# Shaping an antibody around a KTSC domain

A histidine on a surface loop of the target sits against both chains of the starting antibody, flanked in sequence by a glycine and a tyrosine. The target is a KTSC domain-containing protein from Verrucomicrobiota, and the binder is an antibody Fv. Every structure and binding effect described here is predicted by computation, not measured.

Target sequence: MPRQPVQSTAIAKIGYSKHRHILEIEFVNGAVYRYLDVPPAIYRGLMSAGSKAQFYDFNVKGHYRSIPIRPLQKQQVPAKNHSD

Starting design: VH: QVQLVQSGAEVKKPGASVKVSCKASGYTFTRGAIHWVRQAPGQGLEWMGWILLFAGVTNYTQMFQGRVTMTRDTSISTAYMEVSRLRSDDTAVYYCARGVYDKVTRRRYMVWGKGTTVTVSS VL: QSALTQPPSASGSPGQSVTISCTGTSSDIGDGYSFSWYQQHPGKAPKLMIYEVSIRPSGVPDRFSGSKSGNTASLTVSGLQAEDEADYYCSSRTVNAQLVFGGGTKLTVL

Predicted starting complex, target first:
Amino acid sequence: MPRQPVQSTAIAKIGYSKHRHILEIEFVNGAVYRYLDVPPAIYRGLMSAGSKAQFYDFNVKGHYRSIPIRPLQKQQVPAKNHSD
Amino acid sequence: QVQLVQSGAEVKKPGASVKVSCKASGYTFTRGAIHWVRQAPGQGLEWMGWILLFAGVTNYTQMFQGRVTMTRDTSISTAYMEVSRLRSDDTAVYYCARGVYDKVTRRRYMVWGKGTTVTVSS
Amino acid sequence: QSALTQPPSASGSPGQSVTISCTGTSSDIGDGYSFSWYQQHPGKAPKLMIYEVSIRPSGVPDRFSGSKSGNTASLTVSGLQAEDEADYYCSSRTVNAQLVFGGGTKLTVL
């Protein structure tokens, strides 16, 4: 799934499938997570947000089923948004 | 300073509907979710669902399948929760709640409404 | 029946410590979800005491602490005071991002 680079202290790249409603987030530490059943309105909000890290933390993290695609070592998996 | 102000107590008959409002102030309205939690007399807390305020996206517990609707009106910073086809075991206090992030302390806290008592009796 | 099991009661004397447990009993509780703890006095809304296993919100005294071992979370209240007498609920998230609460523990301060 293609991902585009973004400007964020915590998020490196974001990909989205409009047909499958799947959001993929690559974090700056290299971890990649896939989020299921994410409406297009959430994706548009994330891409237009002034702080993508804050938008993720408030609207995506913990609100959608997630699948680790490329987990790293435990201490590198973000438990919190680093831009905090 | 952050507040959730809920609508007043309701008395309903079985089969009716109830719509509870939750007006938010003191924090960016569209940031995150509002949760609805109920508590029957003498019972524990029961999560009903959440609404993500930016887009109005909802997640409901299976128990309320087809009976609950959560909405919001961003122009007046208000969330709503409606339960239809009420039964006597829907008698409870209904709370709205939201997380608040304090960027100075880097800590969260919760703001709860005071609750709305809904009584369903014949 | 809840996916999170708590003892129905706990007690301690003023100045002592008490620990309340919360055990996940369903495969639906996700490993990436963390436990929270709520305090509720009679007639009042619940108050968040601990989130993400061990973090205290702003304004919660440091005598409240949280921990986890495996699928069991623990809330420890040290230096017990009369106002700590309340109901305590744990919560977590399912893999589908739904919240669940434990059944609650009534803490009595003797």

Numbering runs sequentially along each chain rather than by an antibody scheme. Residues marked heavy or light belong to the binder; all others belong to the target. The histidine is His63, and its loop follows a helical stretch bearing Phe55, Asp57 and Phe58. Each step mutates the working design, meaning the best design so far.

## The heavy-chain loops and the helices

Step 1 combines heavy Tyr101 to Trp, light Ile55 to Asn and light Val95 to Arg. The tyrosine rests on Phe58, while the light-chain residues graze Lys80 and Arg65, respectively. The combination makes predicted binding stronger and becomes the working design. Heavy Trp101 only brushes His82, light Asn55 has no steady partner, and light Arg95 brings a like charge near Arg65. These contacts do not explain the gain.

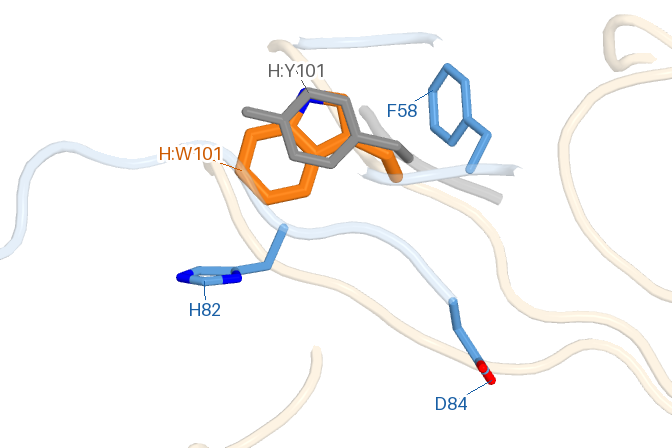
Heavy Tyr101 to Trp, with the old side chain in gray, the new one in orange, and target Phe58, His82 and Asp84 in blue. Only one of the repeated predictions is pictured each time, with dashes for its possible hydrogen bonds; the description keeps to bonds found in a majority of the models.

Step 2 tries heavy Arg31 to Ala, Leu52 to Val and Arg108 to His. Heavy Arg31 lies against Phe58, and heavy Leu52 against Asn59, His63 and Tyr64. Heavy Arg108, initially paired with Asp57, now just reaches His82. The prediction flags a large loss of affinity. The alanine keeps Phe58 and the histidine hydrogen-bonds to Asp57, but the valine misses Tyr64. Shorter reach and the loss of positive charge may both contribute.

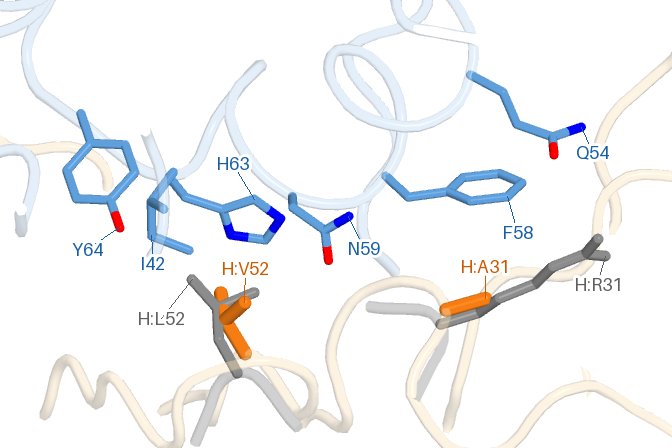
Heavy Leu52 to Val and Arg31 to Ala, with target Phe58, Asn59, His63 and Tyr64.

Step 3 changes heavy Phe54 to Tyr, heavy Gly99 to Met and light Glu52 to Ala. Only the phenylalanine has steady contacts, with Gly45 and Phe55. With these mutations present, the binder's modeled hold loosens. The tyrosine keeps both partners and the other two positions gain none, but light Arg93 loses its hydrogen bond to the Gly62 backbone. The cost may therefore be indirect.

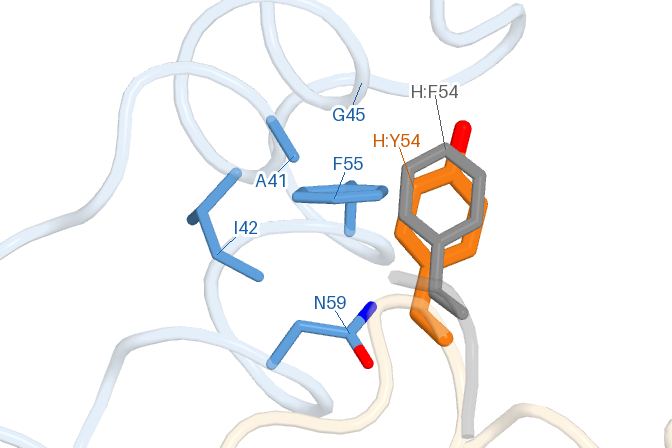
Heavy Phe54 to Tyr, with target Ile42, Gly45 and Phe55.

Step 4 brings heavy Gly32 to Ser, heavy Val57 to Ile and light Arg93 to Phe. The glycine skims Phe58 and Asn59, the valine meets Pro39 and Ile42, and the arginine bonds to the Gly62 backbone. As modeled, the set appears to impair binding severely, leaving no reliable placement for the antibody. Phenylalanine cannot donate the arginine's hydrogen bond, which is one possible cause.

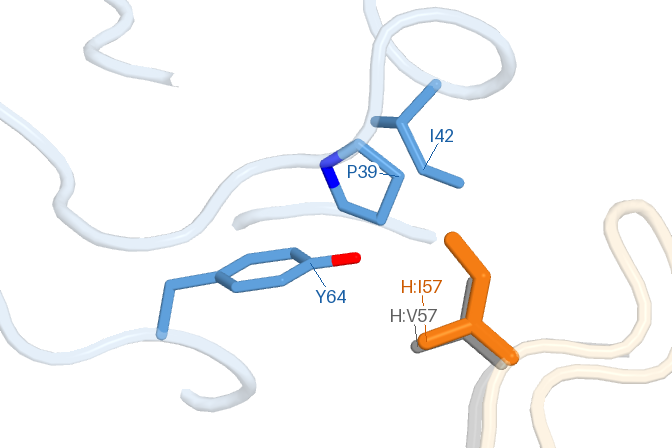
Heavy Val57 to Ile, overlaid on the earlier pose, with target Pro39, Ile42 and Tyr64.

Step 5 makes heavy Ala33 to Leu, Ala55 to Pro and Gly99 to Asp. The first alanine lightly touches His63, the second Ala41 and Ile42, and the glycine has no steady partner. When these enter the working design, predicted binding is weakened. The antibody adopts a different pose, with the proline against Phe55 and neither other newcomer engaged. Added bulk or a stiffer loop may disturb the original fit.

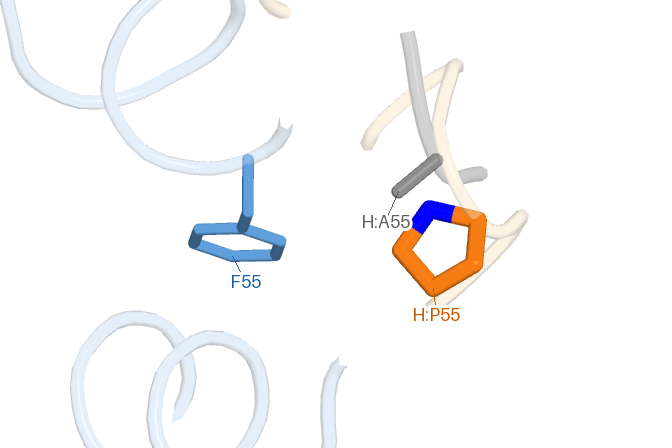
Heavy Ala55 to Pro, with the old binder overlaid on the variant's pose and target Phe55 drawn.

Step 6 takes heavy Gly32 to Ser, Gly99 to Asn and Arg108 to His. Of the old residues, the first skims Phe58 and Asn59, the second has no steady contact, and the third grazes His82. The trio is expected to weaken binding greatly. All three new residues reach Phe58, the asparagine only faintly, and the histidine again bonds to Asp57. Contacts alone do not account for the loss, though histidine, being mostly neutral, is a poorer electrostatic match for aspartate.

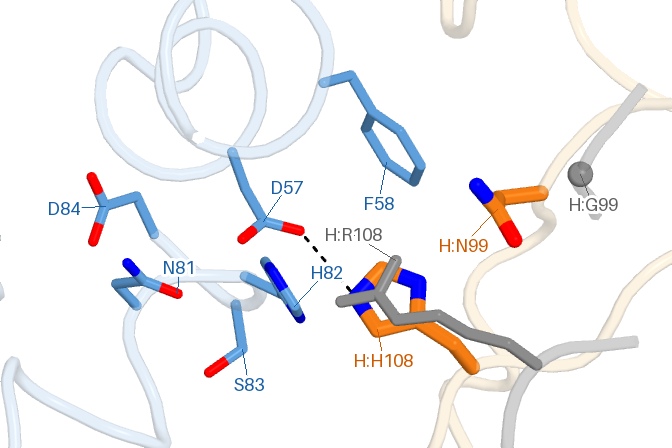
Heavy Arg108 to His and Gly99 to Asn, with target Asp57, Phe58 and His82.

## The second heavy-chain loop and His63

Step 7 pairs heavy Gly32 to Ser with heavy Leu52 to Phe and Arg108 to Ser. The leucine spans Asn59, His63 and Tyr64, while the glycine and arginine keep the faint contacts just described. These mutations make predicted binding far weaker, and no dependable pose emerges. The ring may be too large for the leucine's space, although serine at heavy 32 is also a recurring suspect.

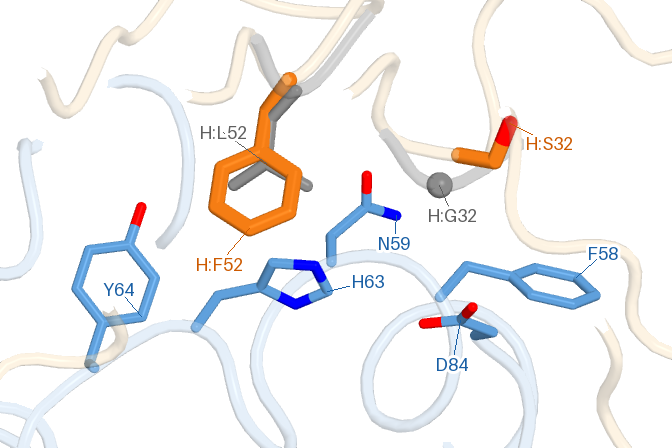
Heavy Leu52 to Phe and Gly32 to Ser, overlaid on the earlier pose, with target Phe58, Asn59, His63 and Tyr64.

Step 8 introduces heavy Arg31 to Met, Leu52 to Ile and Phe54 to Leu. The arginine rests on Phe58, the leucine on Asn59, His63 and Tyr64, and the phenylalanine on Gly45 and Phe55. The prediction flags an affinity gain, and all three are carried forward.

Heavy Met31 spreads over Gln54, Phe55 and Phe58, heavy Ile52 retains His63 and Tyr64, and heavy Leu54 meets Ile42 and Phe55. Heavy Tyr27 now hydrogen-bonds to Gln54, as the heavy Gly32 backbone does to Asn59, though light Ala97 slips off Tyr64. Aliphatic side chains may let the loops settle closer against this largely nonpolar face.

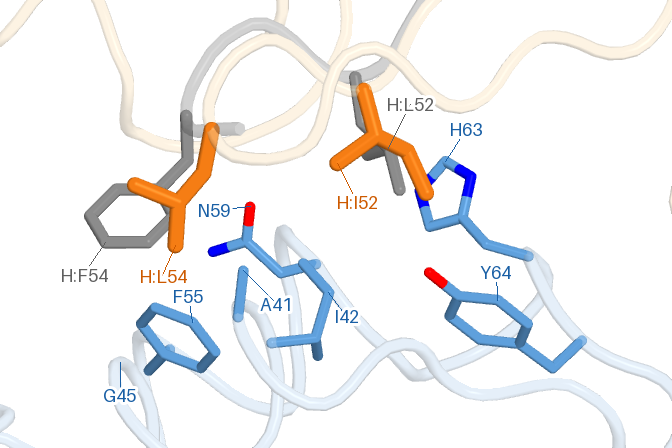
Heavy Leu52 to Ile and Phe54 to Leu, with target Ile42, Phe55, His63 and Tyr64.

Step 9 tries heavy Tyr27 to Asp, Ile52 to Arg and Val57 to Tyr. The old residues respectively bond to Gln54, cover His63 and Tyr64, and touch Pro39. With this set in place, the computed hold loosens sharply. The arginine keeps His63 and bonds to the Asn59 backbone but gives up Tyr64, and the other two lose steady contact. The new bond probably cannot repay the lost packing and the cost of partly burying a charge.

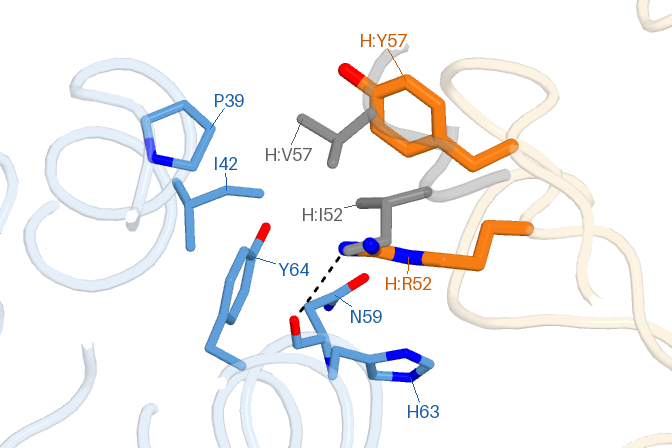
Heavy Ile52 to Arg and Val57 to Tyr, with target Pro39, Asn59, His63 and Tyr64.

Step 10 combines heavy Tyr27 to Ile, light Arg93 to Tyr and light Ala97 to Asp, replacing the partners of Gln54, Gly62 and His63, in that order. In the model, this appears to impair binding badly. The antibody's position becomes uncertain, so no new contacts can be read. Setting a ring and a negative charge against the histidine loop may spoil its fit.

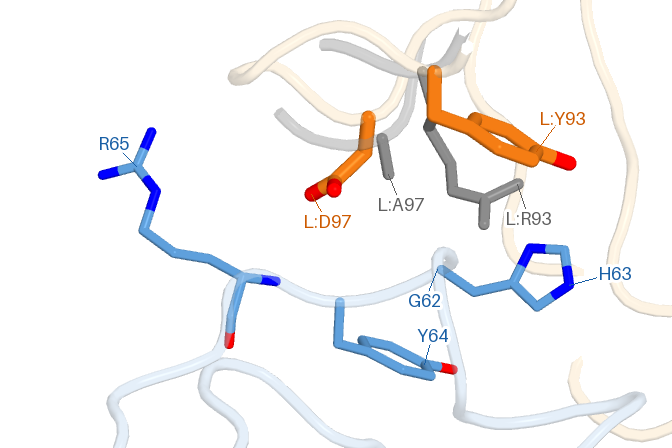
Light Ala97 to Asp and Arg93 to Tyr, with target Gly62, His63, Tyr64 and Arg65.

Step 11 makes heavy Ile52 to Leu, Gly99 to Lys and Arg108 to Lys. The isoleucine covers His63 and Tyr64, the glycine brushes Phe58, and the arginine by now lies along Phe58 and is again salt-bridged to Asp57. When these are introduced, predicted binding is essentially unchanged, and the working design stands. Each replacement preserves its predecessor's contacts, and the leucine adds Asn59. Similar size at heavy 52 and the same charge at heavy 108 seem sufficient.

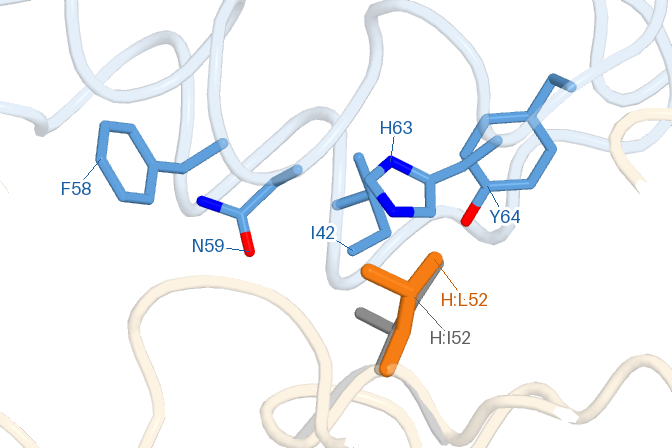
Heavy Ile52 to Leu, with target Asn59, His63 and Tyr64.

Step 12 changes heavy Tyr27 to Leu, heavy Ile52 to Val and light Tyr33 to Phe. The tyrosines engage Gln54 and Gln76, respectively, and the isoleucine His63 and Tyr64. The set is expected to weaken binding. Both glutamine contacts disappear, and although heavy Ala33 closes on His63, the valine again misses Tyr64. It is probably too short to span both rings.

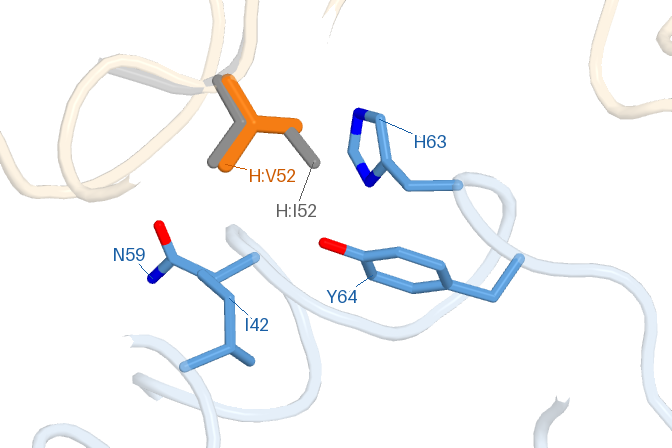
Heavy Ile52 to Val, with target His63 and Tyr64.

## The third heavy-chain loop and Asp57

Step 13 takes heavy Ala33 to Gln, heavy Arg108 to Glu and light Arg93 to Phe. The alanine skims Phe58 and His63, heavy Arg108 engages Asp57 and Phe58, and light Arg93 rests on Gly62. The changes make predicted binding much weaker, with no trustworthy pose. Glutamate would repel Asp57, though the light-chain phenylalanine, also present in step 4, may share the blame.

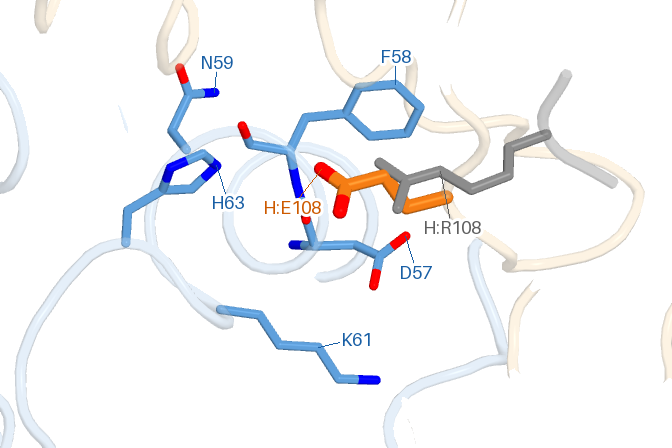
Heavy Arg108 to Glu, overlaid on the earlier pose, with target Asp57, Phe58 and Lys61.

Step 14 brings heavy Gly32 to Ile, Val100 to Leu and Arg108 to His. The glycine's backbone bonds to Asn59, the valine grazes Phe58, and the arginine pairs with Asp57. The prediction flags a steep loss of affinity, and the complex cannot be modeled with confidence. A branched side chain may crowd the close backbone approach, while histidine would weaken the charge pairing.

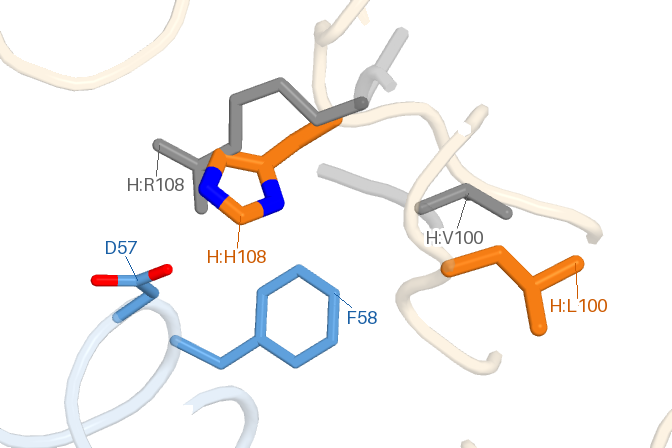
Heavy Arg108 to His and Val100 to Leu, with target Asp57 and Phe58.

## The third light-chain loop and the Gly62 backbone

Step 15 tries heavy Val57 to Asp, heavy Arg108 to Lys and light Ala97 to Ser. The valine touches Pro39, the arginine Asp57 and Phe58, and the alanine His63. With these present, the modeled hold tightens, and the variant becomes the working design.

Heavy Asp57 keeps Pro39 and hydrogen-bonds to Tyr64. Light Ser97 bonds to the backbone of Gly62 and His63, while heavy Lys108 preserves the salt bridge and reaches His82. Light Arg95 also no longer sits close to Arg65. Small polar groups that add bonds without sacrificing packing plausibly explain the gain, though none is tested alone.

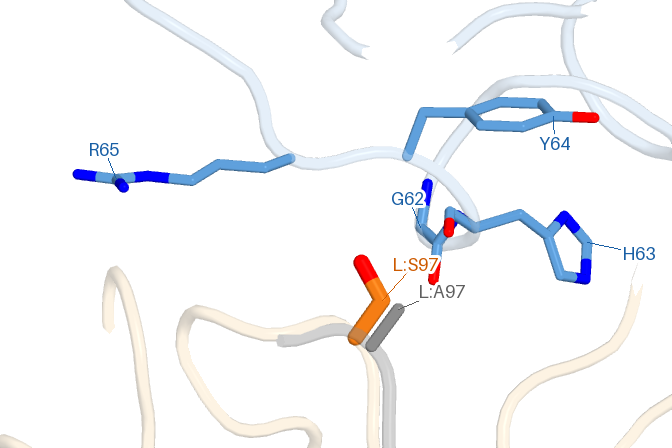
Light Ala97 to Ser, with target Gly62, His63, Tyr64 and Arg65.

Step 16 combines heavy Val100 to Ile, light Arg93 to Leu and light Ser97 to Tyr. The valine brushes Phe58, and both light-chain residues bond to the histidine loop's backbone. As modeled, the combination appears to impair binding heavily, and no convincing pose remains. Leucine has no side-chain donor, and tyrosine's hydroxyl lies much farther out than serine's, so both anchors are probably lost.

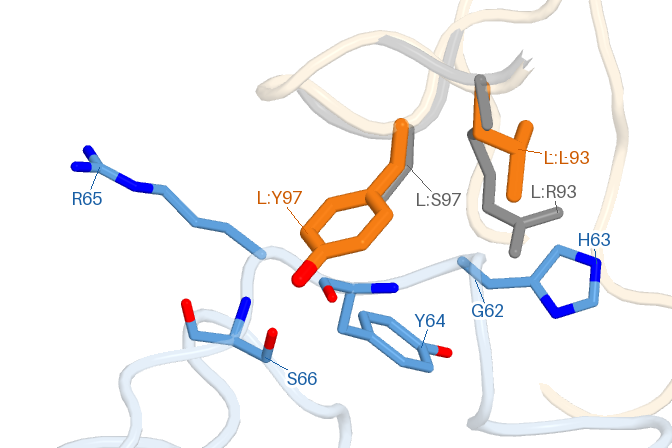
Light Ser97 to Tyr and Arg93 to Leu, overlaid on the earlier pose, with target Gly62, His63 and Tyr64.

Step 17 makes heavy Met31 to Ile, heavy Leu54 to Ile and light Ser97 to Arg. The methionine meets Gln54 and Phe58, the leucine Ile42 and Phe55, and the serine bonds to Gly62 and His63. When these are introduced, predicted binding is weakened. The isoleucines keep only Phe58 and Phe55, respectively. The arginine stretches from Gly62 to Arg65 without the serine's bonds, and light Arg93 loses its bond too. Broader contact seems a poor exchange for well-placed hydrogen bonds.

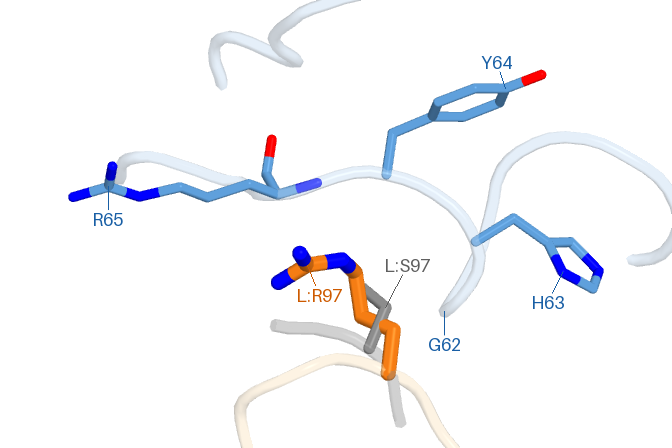
Light Ser97 to Arg, with target Gly62, His63, Tyr64 and Arg65.

## The interface as a whole

The best design is that of step 15, which also carries the mutations of steps 1 and 8. It has a confidently modeled interface and is predicted to bind far better than the starting antibody.

Final design: VH: QVQLVQSGAEVKKPGASVKVSCKASGYTFTMGAIHWVRQAPGQGLEWMGWIILLAGDTNYTQMFQGRVTMTRDTSISTAYMEVSRLRSDDTAVYYCARGVWDKVTRRKYMVWGKGTTVTVSS VL: QSALTQPPSASGSPGQSVTISCTGTSSDIGDGYSFSWYQQHPGKAPKLMIYEVSNRPSGVPDRFSGSKSGNTASLTVSGLQAEDEADYYCSSRTRNSQLVFGGGTKLTVL

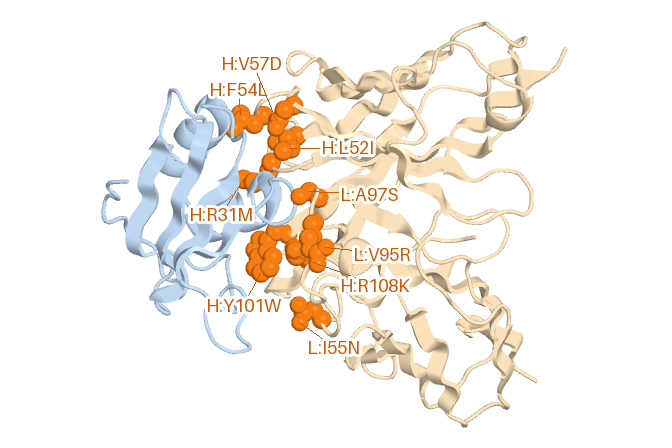
The final complex, with the target in pale blue, the binder in pale orange, and side chains that differ from the start as orange spheres.

Because mutations arrive in groups, each preference is an inference. On the helices, the predictions favor nonpolar side chains with enough reach: methionine at heavy 31 against Gln54 and Phe58, and leucine at heavy 54 against Ile42 and Phe55. His63 and Tyr64 suit leucine or isoleucine at heavy 52, with heavy Trp50 and Ala33 also against the histidine.

Around this core, they favor arginine or lysine at heavy 108 for the target's Asp57, aspartate at heavy 57 for Tyr64, and light Arg93 and Ser97 for the loop backbone. Light Glu52 adds a salt bridge to Lys61, though it lies near the like-charged Asp57. Heavy 32 does best as glycine, its backbone bonded to Asn59.

The predictions disfavor enlarging heavy 32 or 33, removing heavy Tyr27 or the positive charge at heavy 108, and placing a short, aromatic or charged residue at heavy 52. They also disfavor replacing light Arg93 with an aromatic or aliphatic residue, or putting bulk or charge at light 97, where the target offers its backbone to a small polar side chain.